# Designing a minibinder for 8-oxo-dGTP diphosphatase

The target is 8-oxo-dGTP diphosphatase from Actinomycetes: MPFEPFRAAVAVHGILRDGERTLLMRRADTTHRDGQLALPAGHLDGGEDAVAGLVRELREELGIAADPGACRLRVLVHTAPEHAEDFEYLHLFFDVGGWLGTPRIAEPHKCTELLWADTRTPPPDLVDYVGAALAAAERGETFARHGWPPAQH

The starting binder is: MTVEEFVKERFSKEPGIYRIFLFPEEDDRYFVLLLFSDRFQFYRLTREGDSYKAELLYEEPFSR

Here is the predicted structure of the unmutated complex.
């Protein structure tokens, strides 16, 4: 029998680089973090392999065929829920070492802009836990917590 | 042994694990992320002879 579901969700994020720049997508038509910049990303379906899920999301969002053998987990970020009804997240951030095709906006109802940004000076409207992940990656760190209160009480 | 065989032997029989992720890191190294109902564990695996050494990097409870 399945045990009771825990409240953490799993999301996969792709870090696509061109030199010092990383591909960002401007979120659109969403109730959460609308208008902010983020990495290409999506939730994993139940039982779905993480790299397979990432490759699927990259095709859906950017129209590219990423090489699953070139995807390497770089950072895990554990984020707190923002509100009582929100999910706690484990965010998996992968370097995407290679792909076929040119990234484009393949879901224009969810994304209004693609931007190649210098990851050492990230734009100010970058989603906060994405910024935490990219900063951790720059320091060679593999894990970060985000949104958790410091010692409560 | 393969890394998949090691992961199965080391982790798959441990009670309470409902999900296992395995990721290449580089060379002969891998990450393993284990999900339990109340926590996760994050390991690095390093090739050691014909087997692997598992190092627990991080473990956090989920909030409930």
């Amino acid at each position: 029998m399945p045990f009771e579901p825990f409240r953490a969700a799993v999301a996969v994020h792709g870090i696509l680089r061109d030199g010092e720049r990383t591909l960002l997508m401007r979120r659109a038509d969403t109730t959460h973090r609308d208008g902010q910049l983020a990495l290409p990303a999506g939730h994993l379906d139940g039982g779905e392999d993480a790299v397979a899920g990432l490759v699927r999301e990259l095709r859906e969002e950017l129209g590219i065929a990423a090489d699953p053998g070139a995807c390497r987990l770089r950072v895990l970020v554990h984020t707190a829920p923002e509100h009582a009804e929100d999910f706690e997240y484990l965010h998996l951030f992968f370097d995407v070492g290679g792909w076929l095709g040119t990234p484009r906006i393949a879901e224009p109802h969810k994304c209004t802009e693609l931007l190649w940004a210098d990851t050492r000076t990230p734009p100010p409207d970058l989603v906060d836990y994405v910024g935490a992940a990219l900063a951790a990656a720059e320091r060679g760190e593999t894990f970060a917590r985000h949104g958790w209160p410091p010692a409560q009480h | 042994m393969t890394v998949e065989e090691f992961v199965k032997e080391r982790f798959s029989k441990e009670p309470g694990i409902y999900r296992i992720f395995l990721f290449p890191e580089e060379d002969d190294r891998y990450f393993v992320l284990l999900l339990f109902s109340d926590r996760f564990q994050f390991y690095r695996l390093t090739r050691e002879g014909d087997s692997y050494k598992a190092e627990l990097l991080y473990e956090e409870p989920f909030s409930r």

All structures and effects on binding here are a model's predictions, not measurements.

## The binder's strands

What does E26A+L45V do to the starting binder?

Neither old residue has a steady target contact. The pair is predicted to be helpful, and this candidate becomes the reference. A26 grazes target R72, while V45 makes no lasting contact. Binder D27 gains a salt bridge to R72, and binder P24 a backbone hydrogen bond to target L73. This edge may sit closer, though neither mutation is tested alone.

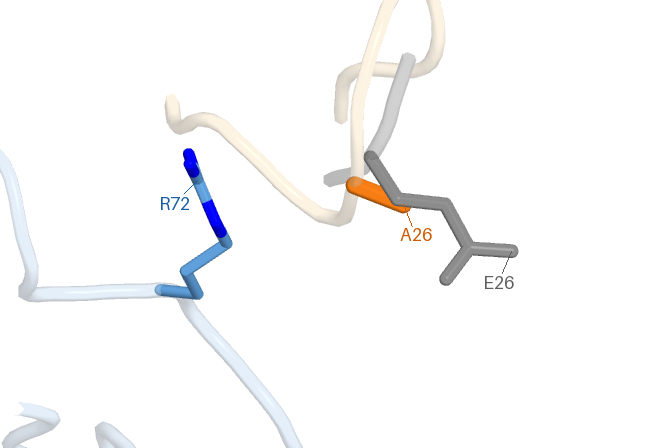
E26A near target R72, with the old side chain gray, the new one orange and target residues blue. Throughout, dashed lines are the polar contacts of just the one model drawn; the text follows the consensus of the predictions, so the two can differ.

How does F31Q+F40L fare?

Binder F31 rests on target L73 and T142, and F40 on L76, H78, L90 and F143. The prediction is very harmful. Q31 only brushes L73, L40 keeps just L90, and both newly gained bonds disappear. The rings probably cover this largely nonpolar surface better than their smaller replacements.

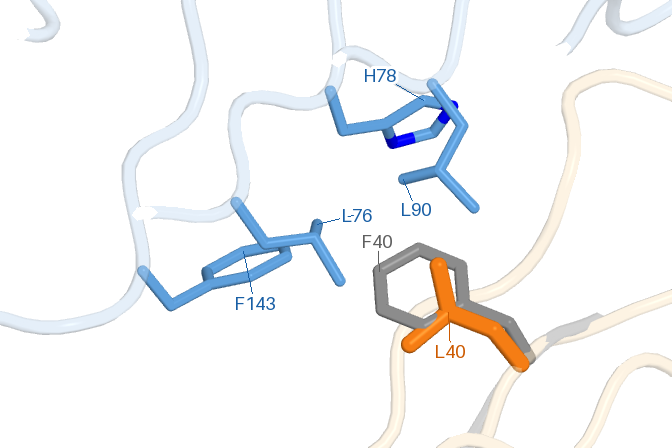
F40L with target L76, H78, L90 and F143.

What about Y18Q+R19K?

Binder Y18 has no steady contact, while R19 hydrogen-bonds to the backbone of target E48. The pair is predicted to be harmless, but no improvement, so the reference stays. Q18 and K19 lightly touch target F6 and G47, respectively. The lost hydrogen bond seems dispensable.

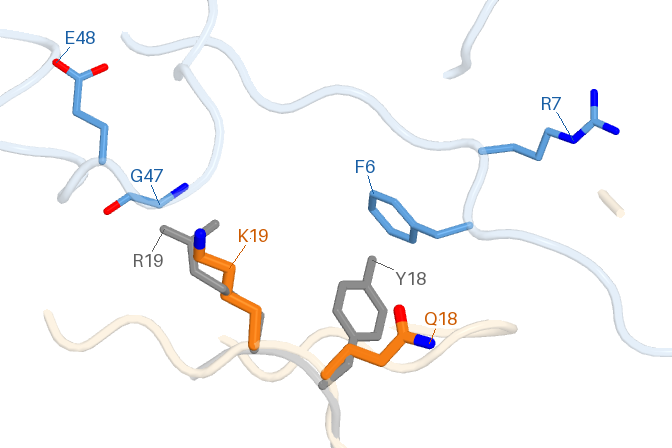
Y18Q+R19K with target F6, R7, G47 and E48.

Does A26E+E60R change anything?

Binder A26 grazes target R72, while E60 lies against F143 and forms a salt bridge with R145. These mutations are predicted to be harmful. R60 puts positive charge beside R145, and although E26 still grazes R72, binder D27 loses its bridge there. Either the repulsion or the lost bridges could be responsible.

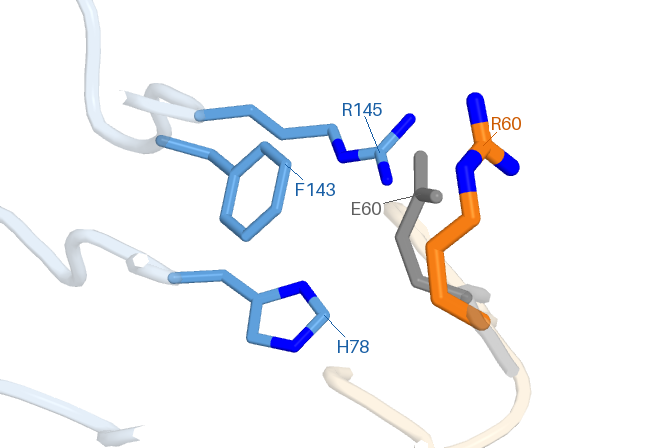
E60R with target H78, F143 and R145.

What follows from E25D+L33A?

Both binder residues make only light contacts: E25 with target R72, L73 and T142, and L33 with L76, L90 and L92. Strong harm is predicted. D25 gains a salt bridge to target R74, but A33 loses touch. Removing leucine may leave a hollow over the nonpolar patch, though D25 could share the blame.

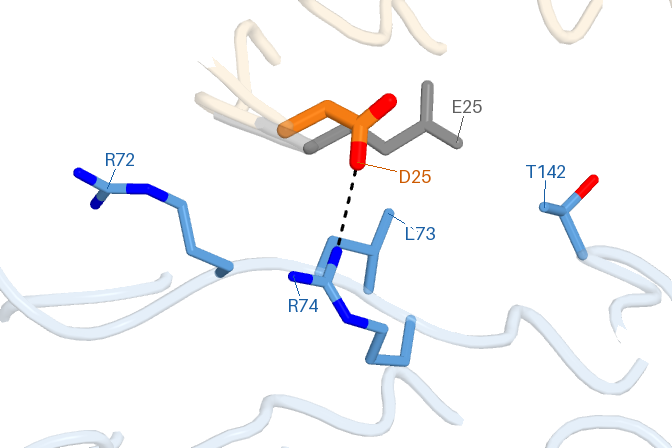
E25D with target R72, L73, R74 and T142.

## The tail and the periphery

Where does Y18M+R64S lead?

Neither old residue steadily touches the target. The swap is predicted to be harmless, without displacing the reference. The new residues also stay clear, which probably explains the indifference, although binder F62 slips off target F6.

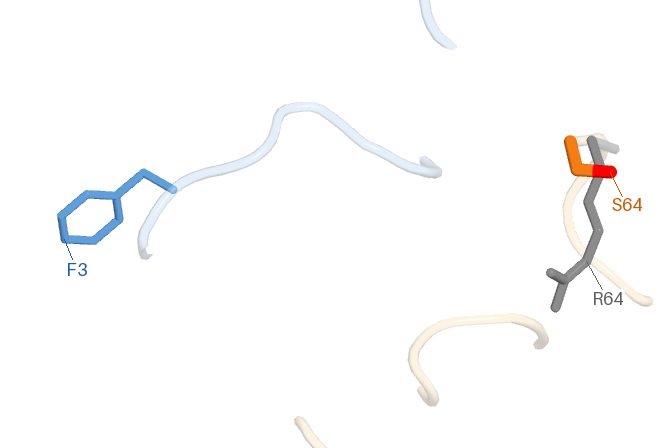
R64S near target F3.

And E60S+S63A?

Binder E60 pairs with target R145, while S63 lies against W148 and hydrogen-bonds to E88 through both backbone and side chain. The result is predicted to be harmless, and the reference stands. S60 merely brushes target H78, and A63 keeps the backbone bond and W148 contact. Binder Y58 now hydrogen-bonds to R145, perhaps compensating for the lost salt bridge.

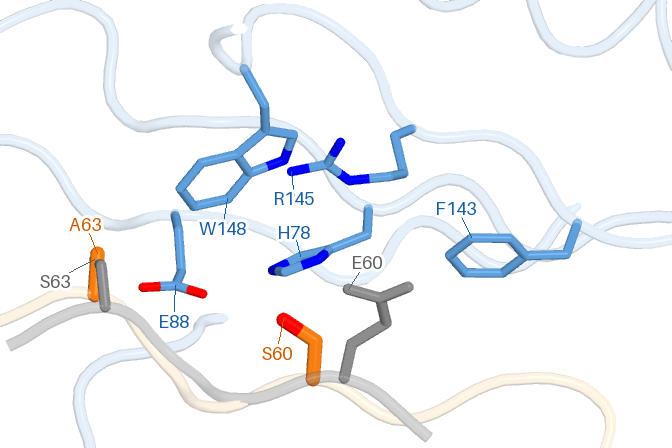
E60S+S63A with target H78, E88, F143, R145 and W148.

What happens with S37I+Y58M?

Binder S37 grazes target F6, and Y58 rests on F143. This candidate is predicted to bind about as well as the reference and is not kept. I37 meets target P5, while M58 still covers F143, suggesting that a flexible nonpolar chain can replace the ring.

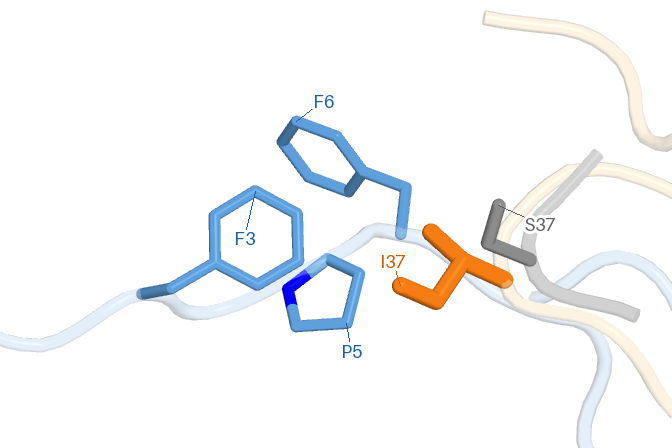
S37I with target F3, P5 and F6.

How does the binder take L35M+F62L?

Its L35 lightly touches target V10 and L90, while F62 spans F6, A8, E88 and L90. The combination is predicted to be harmful. M35 settles on L90, but L62 retains only E88, and binder S63 leaves target W148. Leucine may be too small to anchor the tail.

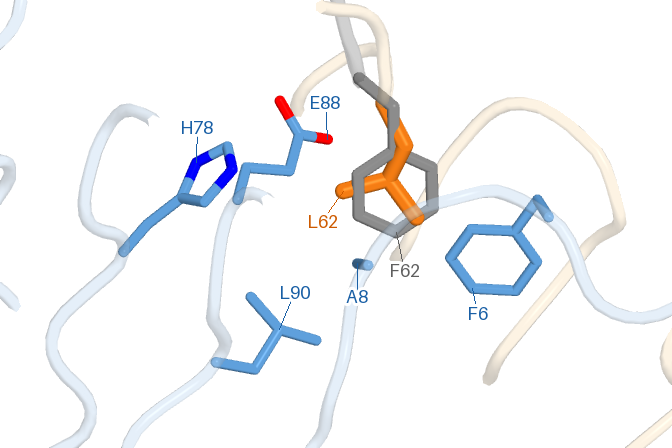
F62L with target F6, A8, H78, E88 and L90.

What comes of Y18Q+S37E?

Binder Y18 lacks steady contacts, and S37 only skims target F6. The mutations are predicted to be harmless but bring no gain, so they are dropped. Both new residues brush target R7, with no salt bridge from E37, so they probably remain peripheral.

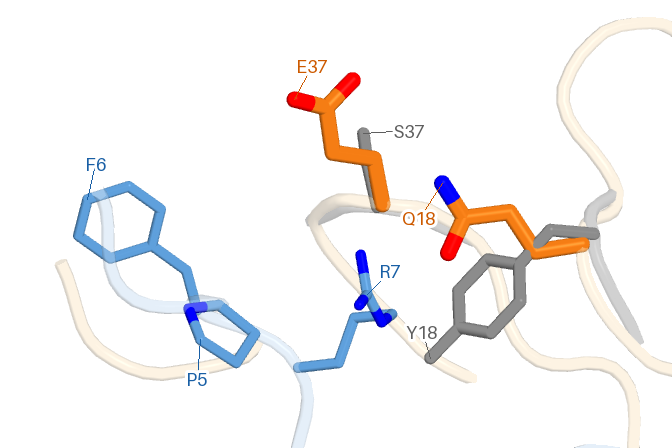
Y18Q+S37E with target P5, F6 and R7.

## The first two strands

What is the effect of Y18Q+F23L?

Binder Y18 contributes no steady contact, whereas F23 sits against target A50, L73, L92 and F94. The pair is predicted to be helpful and joins E26A+L45V in the new reference. Q18 grazes target F6, and L23 keeps the old contacts except A50. Since the earlier Y18Q candidates change little, F23L is the likelier cause. Leucine may fit this hydrophobic pocket more comfortably, though the contacts alone do not explain the gain.

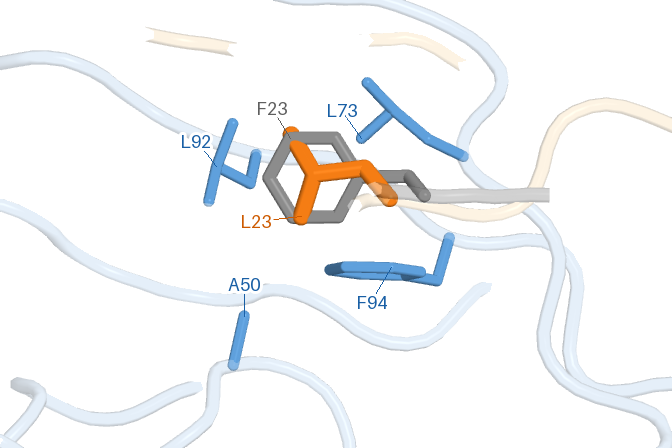
F23L with target A50, L73, L92 and F94.

How about F21R+E25M?

Binder F21 lies on target V10 and L44, and E25 skims R72, L73 and T142. The prediction is severely harmful. R21 keeps L44 and hydrogen-bonds to the target backbone at G46 and E48, but loses V10, while M25 loses T142. Binder R19 shifts, and L23 leaves target F94. A charge on this nonpolar spot may disturb the neighboring packing.

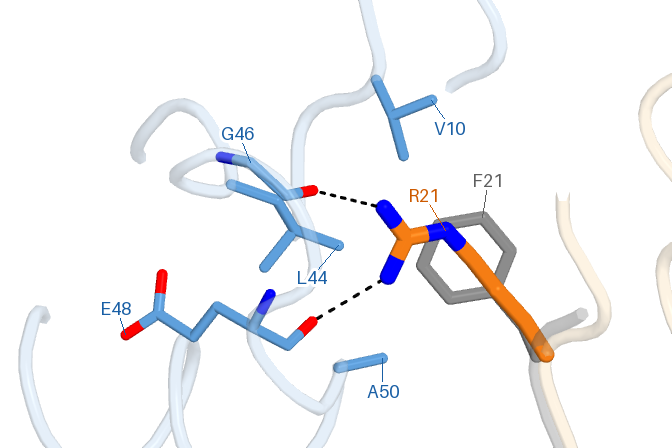
F21R with target V10, L44, G46, E48 and A50.

What does E25Y+F31W bring?

Binder E25 lightly contacts target R72, L73 and T142, and F31 presses on the last two. These mutations are predicted to be very harmful. Y25 grazes R72 and L73, and W31 adds target R74, but binder R19 and L23 lose target G47 and F94, respectively. The bulkier rings may nudge the first strand out of place.

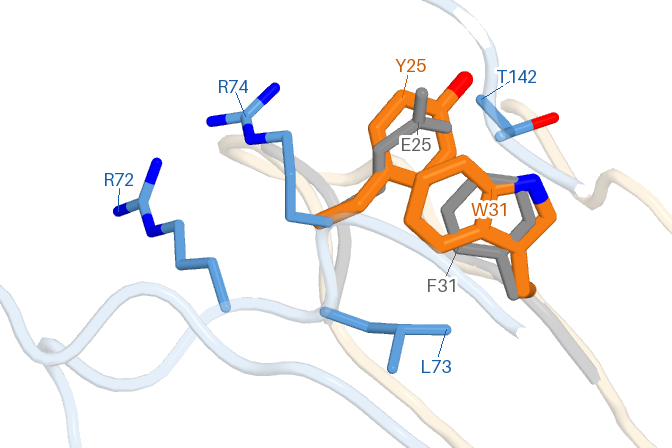
E25Y+F31W with target R72, L73, R74 and T142.

## The tail and the side facing target T142 and F143

Does A26S+R64K matter?

Binder A26 and R64 just brush target R72 and R7, respectively. The pair is predicted to be harmless, leaving the reference in place. S26 behaves like alanine, and K64 adds a backbone hydrogen bond to R7, probably too exposed to count for much.

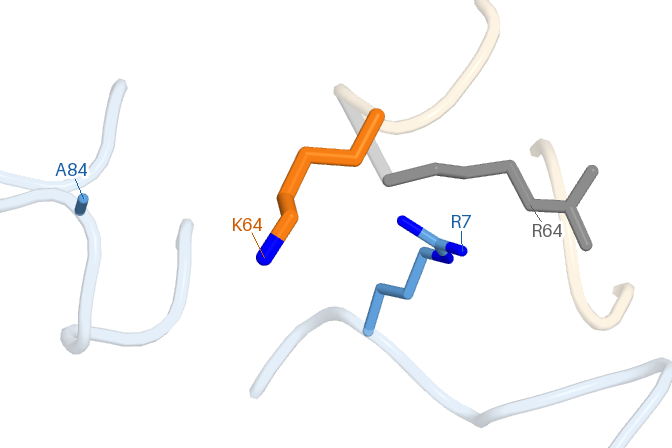
R64K with target R7 and A84.

How does F31N+S63H compare?

Binder F31 covers target L73 and T142, while S63 engages E88 and W148. This change is predicted to be harmful. N31 keeps only L73, and H63 loses the side-chain bond to E88. The earlier S63A candidate tolerates losing that bond, so suspicion falls on the missing ring.

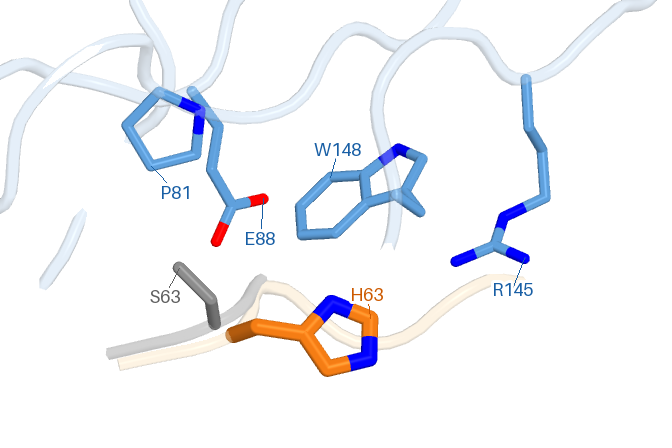
S63H with target P81, E88, R145 and W148.

What happens under F31G+F40L?

Binder F31 contacts target L73 and T142, and F40 contacts H78, L90 and F143. Again the prediction is harmful. G31 touches nothing steadily, L40 loses F143, and several other binder contacts shift. Lost aromatic coverage is a plausible cause, and glycine may also loosen the strand.

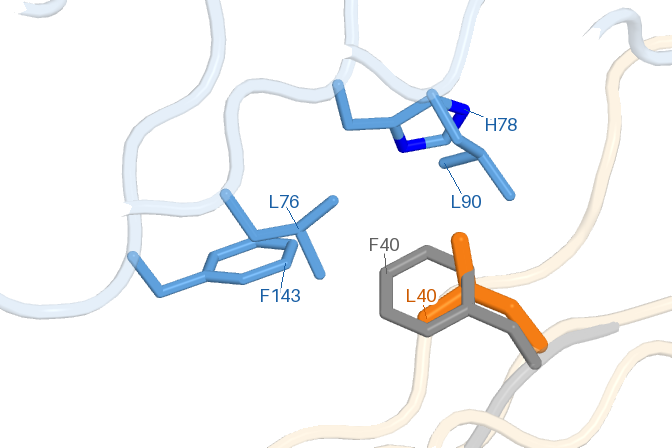
F40L with target L76, H78, L90 and F143.

What results from E25M+Y58F?

Binder E25 grazes target R72, L73 and T142, and Y58 leans on F143. The pair is predicted to be harmful. F58 keeps F143, while M25 loses T142. The contacts explain little, but the earlier tolerance of Y58M points tentatively to position 25.

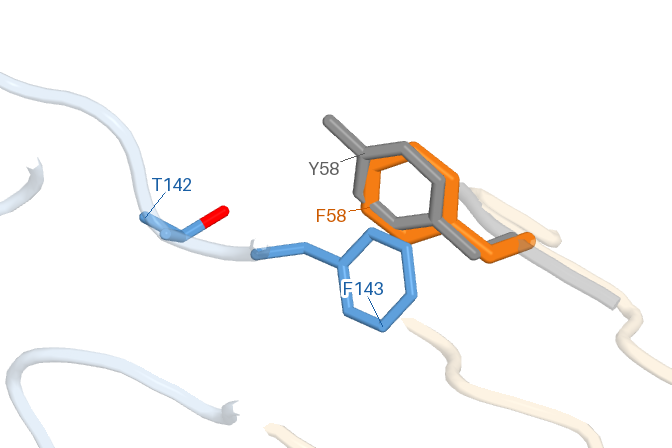
Y58F with target T142 and F143.

## What the target wants

The best design carries Y18Q+F23L+E26A+L45V. It has a confidently modelled interface and is predicted to bind far better than the start.

Its sequence is: MTVEEFVKERFSKEPGIQRIFLLPEADDRYFVLLLFSDRFQFYRVTREGDSYKAELLYEEPFSR

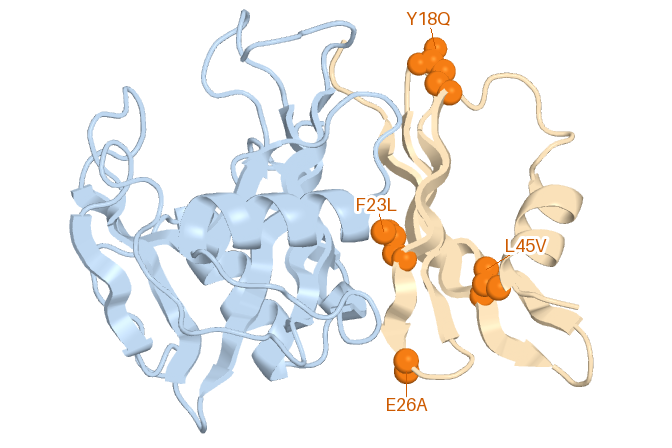
The final complex, with the target pale blue, the binder pale orange and the changed side chains as orange spheres.

The predictions favor a hydrophobic strand face: binder L23 against target L73, L92 and F94, L33 over L90, and F42 on L73 and L76. They also favor phenylalanine at binder positions 21 (by target V10 and L44), 31 (L73, T142), 40 (H78, L90, F143) and 62 (A8, E88, L90).

Around this core, they favor a small residue at binder position 26, with D27 bridging to target R72 and P24 bonding to the backbone of L73. Glutamate seems preferred at 25, while positions 18, 37 and 64 appear permissive.

They disfavor shrinking the core phenylalanines or L33, crowding positions 25 and 31, and placing arginine at 21 or at 60, beside target R145. Because the mutations come in pairs, each single-position preference remains an inference.